# Tuning a minibinder against an anti-sigma factor antagonist

The target is an anti-sigma factor antagonist, possibly just one domain of it. Every structure and binding effect here is computed, not measured.

Target sequence: MALTGDLDMASAENVRDVLYSALNDGTGDLVLNLSGLTFCDATGLGVIMGAHRRAARLGRRLVLQDVPRHLERVLVATRLNGVLEIESSVTEGDGSPQPALGLCEDTAGRYR

Starting binder: QSMKEYFKKQRPKMIEKLKKQGYDVNDLLKYAEYDKKTGELTIKERPPFIEDPDRLDEIYGSLKVQYNLYLNP

Structure prediction before any mutation:
């Protein structure tokens, strides 16, 4: 399944309902393609974390696929990259991350 | 820089939204521990005013994100 657009306070409830329905009705891993996700805030990350834990309670995995570089940096900065199951993209051609003024650690942590 | 500023502006809105839903962040934090060295927010005991485990995980996940951005840069 794929998410597109923004995942924030305005869209979080709808996205949560879609994710939880897919987790309840399906089996095996739920692969969430994030290549089209333009922005994600703390509320949105809370929805992803909730879905991650719900999947675990159901004996399933939530797997994040094609995470955009700007979201990857948020996951590293918030230390969610060690919690969430992230599938590495085959292509790394996206090239141009926007570093935070406080010097992002994504170079050292990107491989994980 | 803009990411941290956006999450900082969102924090009071998140706290207010939780309060309108009946959840005081100070009460939520009584049932959890934040480890500044690891960035982990661990639920020690389920708060009695949250019975839905999905809701619990969402709320504490959002708090973990905010704490990691400001207390553990």
């Amino acid at each position: 399944m794929a998410l597109t657009g923004d995942l924030d306070m305005a869209s979080a409830e709808n996205v949560r309902d879609v994710l939880y329905s897919a987790l309840n009705d399906g089996t095996g891993d739920l692969v969430l393609n994030l290549s089209g996700l333009t922005f994600c805030d703390a509320t949105g990350l809370g929805v992803i974390m909730g879905a991650h834990r719900r999947a675990a309670r159901l004996g399933r995995r939530l797997v994040l696929q094609d995470v955009p570089r700007h979201l990857e940096r948020v996951l590293v900065a918030t230390r969610l990259n060690g919690v969430l199951e992230i599938e590495s993209s085959v292509t790394e051609g996206d090239g141009s991350p926007q570093p935070a003024l406080g010097l992002c650690e994504d170079t050292a942590g990107r491989y994980r | 820089q803009s990411m941290k500023e956006y999450f900082k502006k969102q924090r009071p809105k998140m706290i207010e939204k939780l309060k309108k839903q009946g959840y005081d962040v100070n009460d939520l934090l009584k049932y959890a521990e934040y480890d500044k060295k690891t960035g982990e927010l661990t639920i020690k005991e389920r708060p009695p005013f949250i019975e839905d485990p999905d809701r619990l995980d969402e709320i504490y996940g959002s708090l973990k994100v905010q704490y990691n951005l400001y207390l553990n840069p």

The 73-residue binder lays its fourth helix across the target's helices. Binder D54, D57 and E58 pair with target arginines, while V65 and L69 rest against target T78. From the first helix, binder M3, Y6 and F7 reach a patch that includes target F39, D41 and V74.

Each variant makes replacements in the running best binder and is compared with it.

## Variant 1: M3F and K17Y

Do M3F and K17Y give the target a stronger partner?

Result: Yes, a much stronger one is predicted.

In the first helix, methionine touches only target V74, whereas phenylalanine also reaches R73 and A77. In the second, tyrosine settles against target M9, which lysine only grazes. Both rings plausibly bury more surface, though their contributions cannot be separated. This becomes the running best.

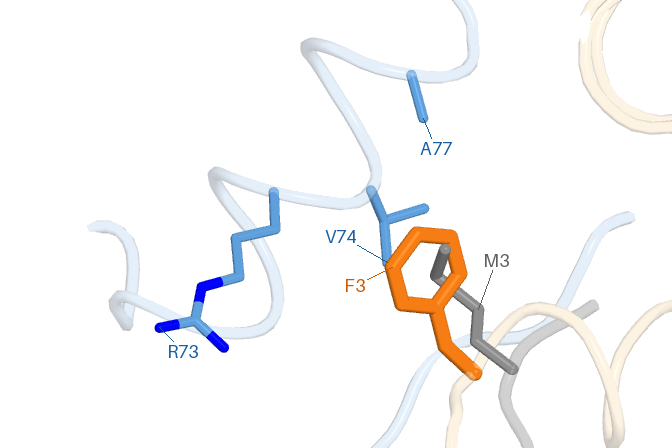
M3F near target R73, V74 and A77, with the old side chain gray, the new one orange and target residues blue. These views use one predicted model apiece and draw its polar contacts as dashes; the discussion ignores those that don't recur across predictions.

## Variant 2: F3M, Q10E, Y34F and P53D

Are F3M, Q10E, Y34F and P53D a good idea for binding?

Result: A bad idea; predicted binding drops.

Methionine gives up target R73 and A77. Also in the first helix, Q10 hydrogen-bonds to target D41, whereas E10 brings a like charge beside it, which may outweigh its new backbone hydrogen bonds. Binder positions 34 and 53 contribute little contact either way.

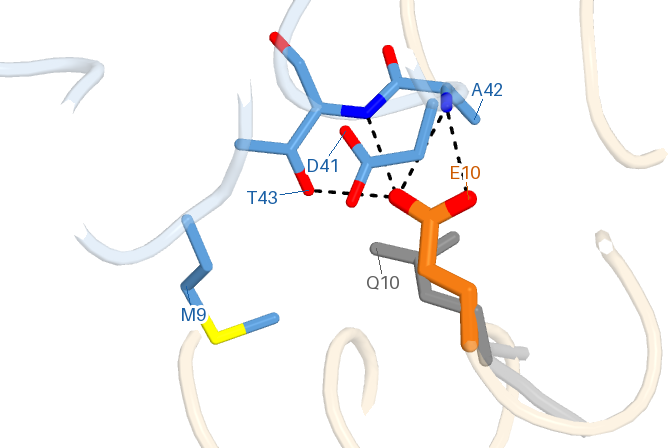
Q10E beside target M9, D41, A42 and T43.

## Variant 3: F3M, Q10E, R46P and Q66D

Is a variant with F3M, Q10E, R46P and Q66D likely to gain or lose affinity?

Result: It is predicted to lose a great deal.

The smaller contact at binder position 3 and the charge conflict with target D41 recur. In the fourth helix, D66 loses glutamine's contact with target A42, while loop position 46 stays off the interface. No single replacement can be blamed.

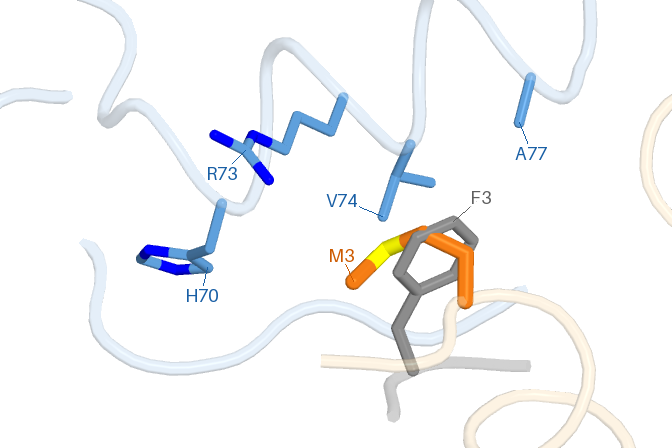
F3M near target H70, R73, V74 and A77.

## Variant 4: K13Q

How would K13Q change the interaction?

Result: It would weaken it sharply, by prediction.

Both side chains merely brush target M9 from the second helix, so local contacts do not explain this. The binder shifts, however, and its F3 leaves target R73, V74 and A77.

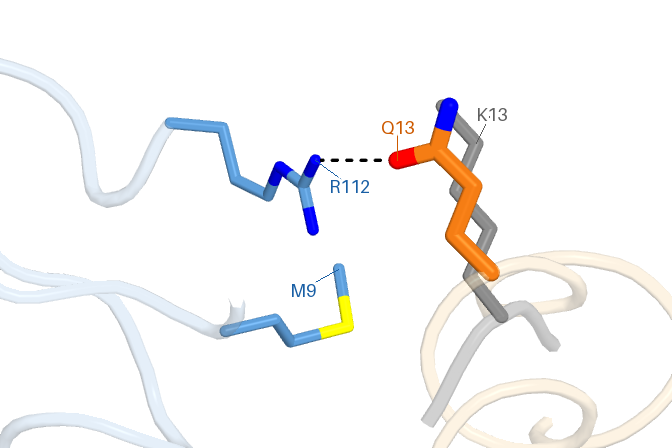
K13Q with target M9 and R112.

## Variant 5: G61T and K64R

Do G61T and K64R raise binding?

Result: They don't; predicted binding falls steeply.

In the fourth helix, threonine fills the space glycine leaves by target G46, M49 and L80. Arginine trades lysine's contact with target L80 for a hydrogen bond to the T78 backbone. Meanwhile binder Q10 loses its hydrogen bonds to target D41 and T43, a possible cost.

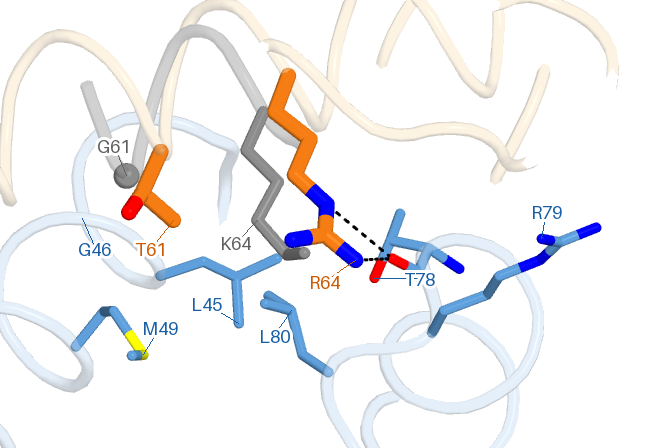
G61T and K64R among target L45, G46, M49, T78, R79 and L80.

## Variant 6: T38K, P53D, G61T and K64R

How does a variant with T38K, P53D, G61T and K64R stack up against the running best?

Result: Ahead of it in predicted binding.

Binder T61 and R64 make the same contacts as in variant 5, so the difference traces to adding T38K and P53D. Loop position 38 keeps its backbone hydrogen bond to target R79. In the fourth helix, D53 forms a salt bridge with target R53 that proline cannot, a plausible benefit in this pose.

The binder shifts: its F3 leaves the target, while Y17 gains a hydrogen bond to target R16. All four replacements enter the running best.

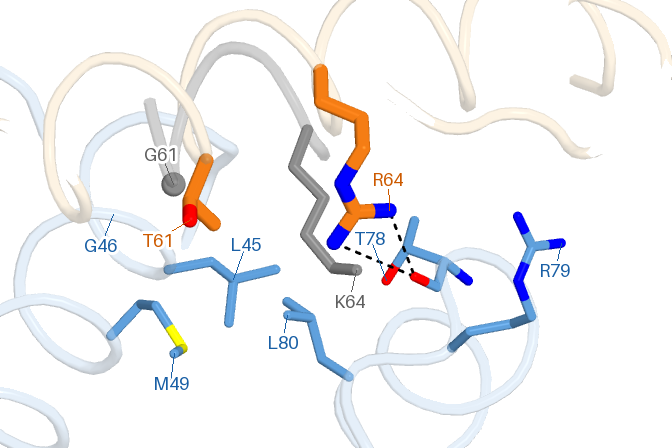
G61T and K64R with target L45, G46, M49, T78, R79 and L80.

## Variant 7: D53R, S62A, R64E and V65L

Would D53R, S62A, R64E and V65L make a stronger partner?

Result: No, a far weaker one in the model.

All sit in the fourth helix. The new arginine gives up the bridge to target R53 and faces a like charge in target R57. A62 and E64 lose hydrogen bonds to the backbones of target A42 and T78. Leucine reaches target L45 and L80, apparently without compensating.

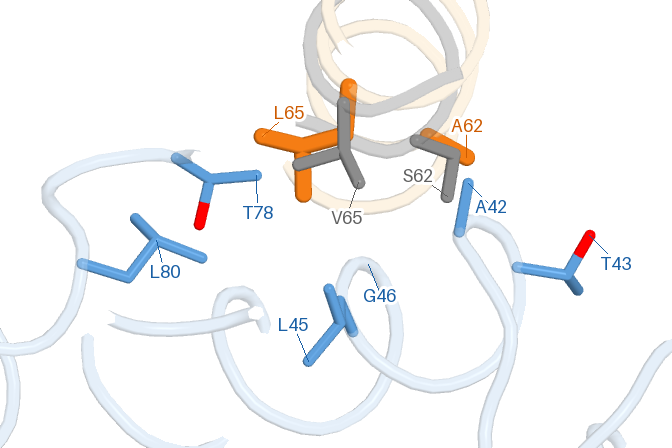
V65L and S62A near target A42, T43, L45, G46, T78 and L80.

## Variant 8: K38M, D53Q, R55A and E58F

K38M, D53Q, R55A and E58F: good idea or bad?

Result: Bad; expected binding drops heavily.

The complex cannot be modelled reliably, so the new contacts are unknown. Binder D53 and E58 normally pair with target R53 and R16, and neutralizing both may cost more than removing the like charge of binder R55 saves.

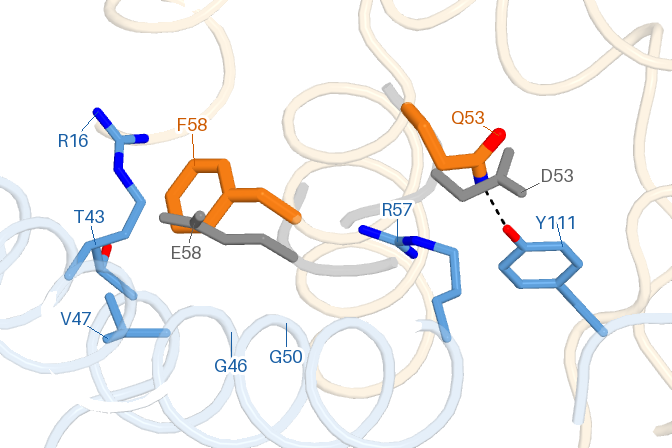
E58F and D53Q with target R16, T43, G46, V47, G50, R57 and Y111.

## Variant 9: R11N

Is R11N likely to gain or lose affinity?

Result: A large loss is predicted.

This loop position has no lasting target contact with either side chain. Elsewhere, binder D53 loses its bridge to target R53, but the contacts do not show why.

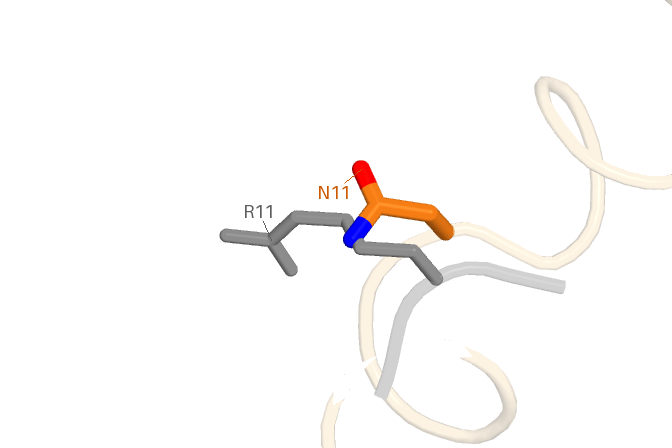
R11N, with no target residue close enough to be drawn.

## Variant 10: E58Y and L69E

How would E58Y and L69E change the interaction?

Result: The model has them weakening it greatly.

No dependable binding position emerges. Tyrosine removes the acid paired with target R16, and glutamate puts a charge where leucine lies against target V74 and T78. Either mismatch in the fourth helix could be responsible.

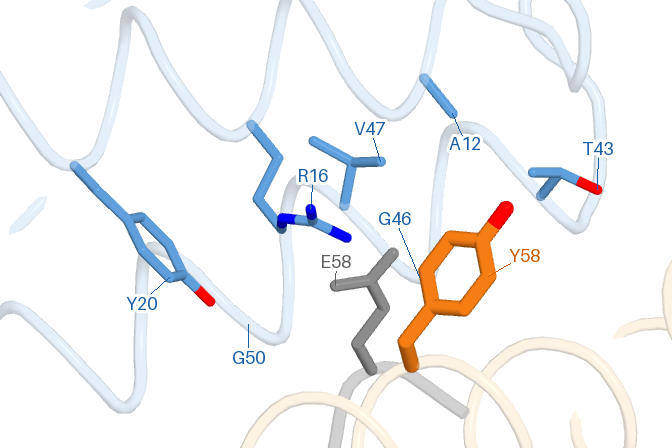
E58Y with target A12, R16, Y20, T43, G46, V47 and G50.

## Variant 11: K13Q

Does K13Q raise binding in the current running best?

Result: It doesn't; predicted binding is about flat.

Both side chains again just graze target M9, and binder M14 loses its contact there. The contrast with variant 4 suggests that the effect depends on the surrounding design and pose.

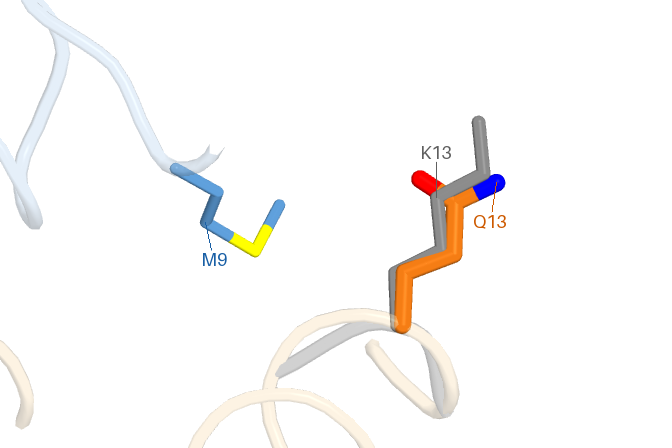
K13Q beside target M9.

## Variant 12: Y17D, D54V, D57E and R64K

How do Y17D, D54V, D57E and R64K compare with the running best?

Result: Far behind it in computed binding.

D17 loses tyrosine's contacts with target R16 and T43. V54 still touches the target but forfeits salt bridges to its R54 and R57. E57 keeps the bridge to target R53, while K64 makes no lasting contact. The binder shifts, and the lost polar pairings probably matter.

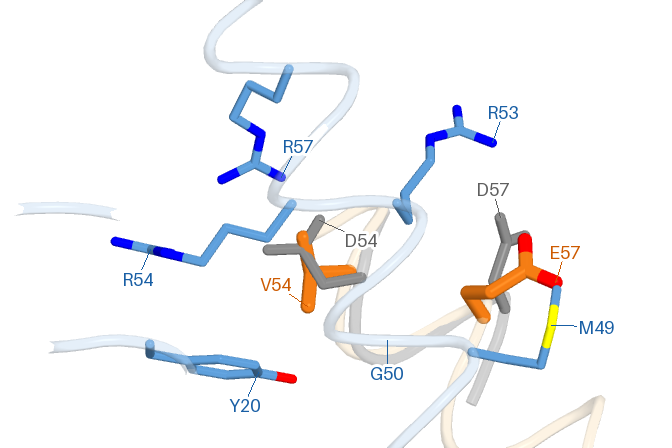
D54V and D57E near target Y20, M49, G50, R53, R54 and R57, with the old binder laid onto the new pose.

## Variant 13: K38A, G39A, R55A and E58Q

Do K38A, G39A, R55A and E58Q give the target a stronger partner?

Result: No, a much weaker one is expected.

The binder's placement becomes uncertain. Glutamine resembles E58 in shape but lacks the charge that suits target R16. Alanine at binder position 39, in the second strand, might also disturb the backbone that hydrogen-bonds to target R79.

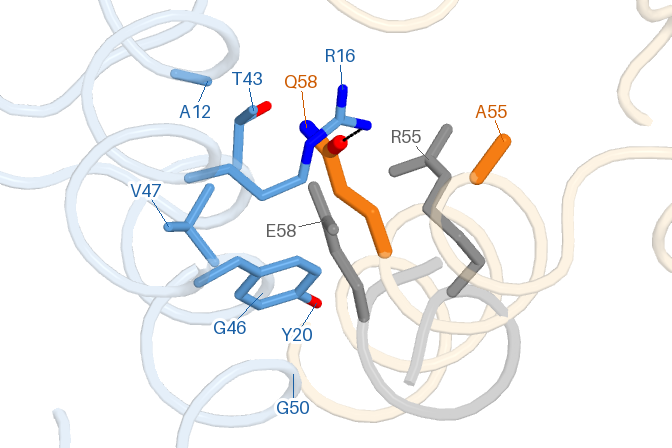
E58Q and R55A with target A12, R16, Y20, T43, G46, V47 and G50.

## Variant 14: Q66D

Is Q66D a good idea for binding?

Result: A good idea; predicted affinity rises.

Aspartate touches target A42 just as glutamine does, so this contact does not explain the gain. Binder K13 and Y17 pick up contacts with target M9 and A12, which may help. Part of a losing combination in variant 3, Q66D now joins the running best.

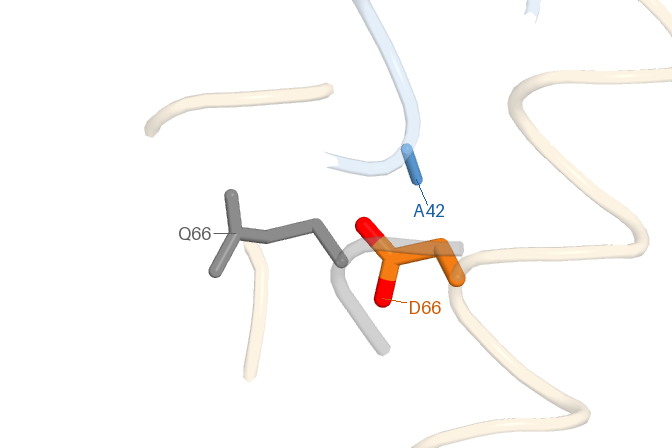
Q66D beside target A42.

## Variant 15: R64W

Is R64W likely to gain or lose affinity?

Result: The prediction is a loss.

In this design, arginine hydrogen-bonds to the backbones of target T78 and R112, despite the nearby positive charge of R79. Tryptophan rests on target T78, L80 and R112 without those bonds, and binder T61 loses target L80. Bulk seems a poor substitute here.

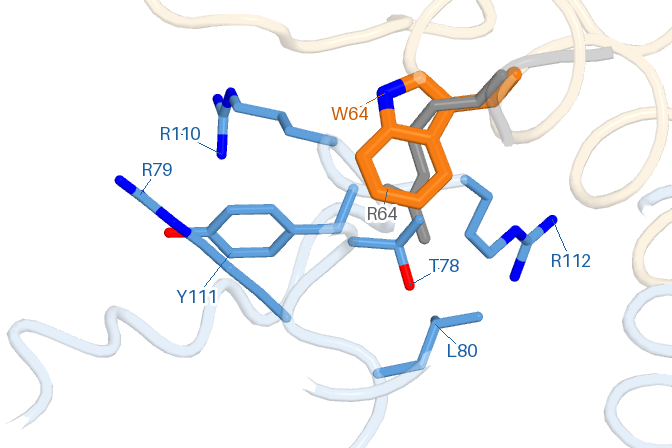
R64W among target T78, R79, L80, R110, Y111 and R112.

## Variant 16: D52T

How would D52T change the interaction?

Result: It is predicted to weaken it severely.

From the loop before the fourth helix, D52 forms a salt bridge with target R57. Threonine makes no lasting contact, and the binder shifts. The charge probably helps anchor this end of the helix.

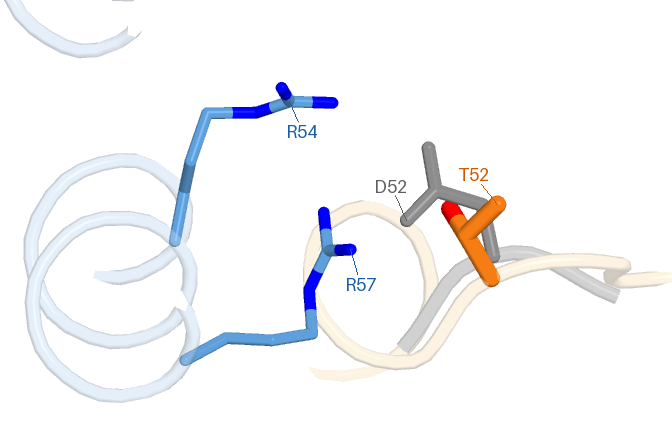
D52T near target R54 and R57.

## Variant 17: M14L

Does M14L raise binding?

Result: It doesn't; modelled binding stays about level.

Leucine, like methionine, rests against target M9 from the second helix. Binder K13 and Y17 shed contacts with target M9 and A12, but either hydrophobic side chain seems adequate. M14 stays.

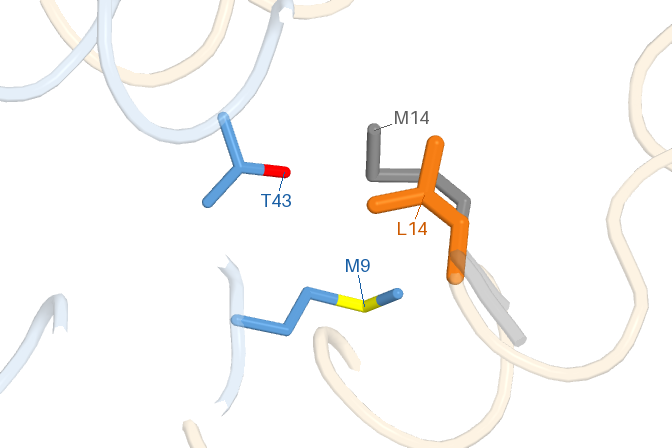
M14L near target M9 and T43.

## Variant 18: E40Q, D57K, S62D and D66N

How does a variant with E40Q, D57K, S62D and D66N stack up?

Result: Far behind the running best, by prediction.

No trustworthy complex emerges. E40Q removes the second strand's acid partner for target R112, and D57K reverses the charge facing target R53. S62D changes a hydrogen-bond donor to target A42 into an acceptor, and D66N removes a charge nearby. Their separate effects are unknown.

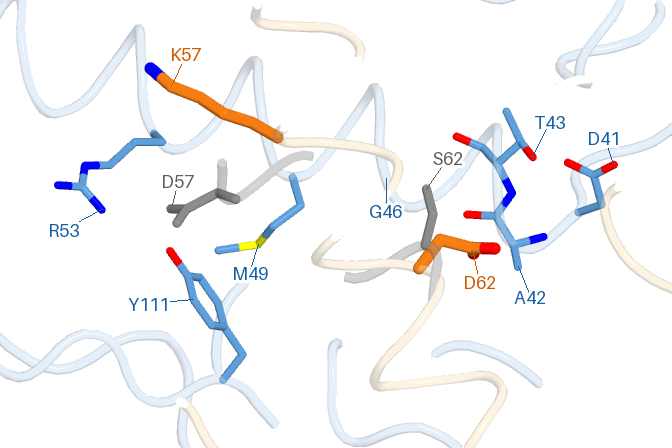
S62D and D57K near target D41, A42, T43, G46, M49, R53 and Y111, with the variant laid onto the earlier design's pose.

## The final design

The overall best is variant 14, carrying M3F, K17Y, T38K, P53D, G61T, K64R and Q66D. Its interface is modelled with confidence, and its predicted binding far exceeds that of the start.

Final binder: QSFKEYFKKQRPKMIEYLKKQGYDVNDLLKYAEYDKKKGELTIKERPPFIEDDDRLDEIYTSLRVDYNLYLNP

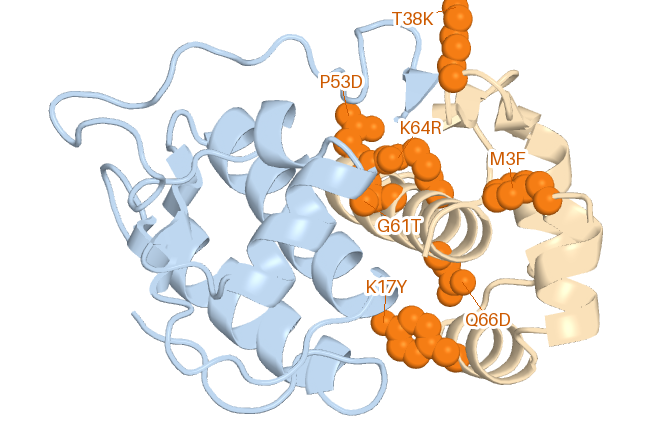
The final complex, with the target pale blue, the binder pale orange and side chains that differ from the start as orange spheres.

## What this target wants

The predictions favor acids at binder positions 52, 53, 54, 57 and 58, facing target R16, R53, R54 and R57. Only D52 is tested alone, though every variant replacing E58 loses a reliable pose.

Further along that helix, the favored design fits T61, V65 and L69 against a largely nonpolar patch, hydrogen-bonds S62 and R64 to the target backbone, and prefers aspartate to glutamine at 66. Tyrosine at 17 and methionine or leucine at 14 cover target M9. Binder residues 38 to 43 meet target R79 and R110 to R112, through backbone hydrogen bonds, packing and the charge of E40. The first helix no longer makes steady contact.

The predictions argue against removing or reversing the interface acids, trading R64's hydrogen bonds for bulk, and assuming that a replacement is harmless because it sits off the interface.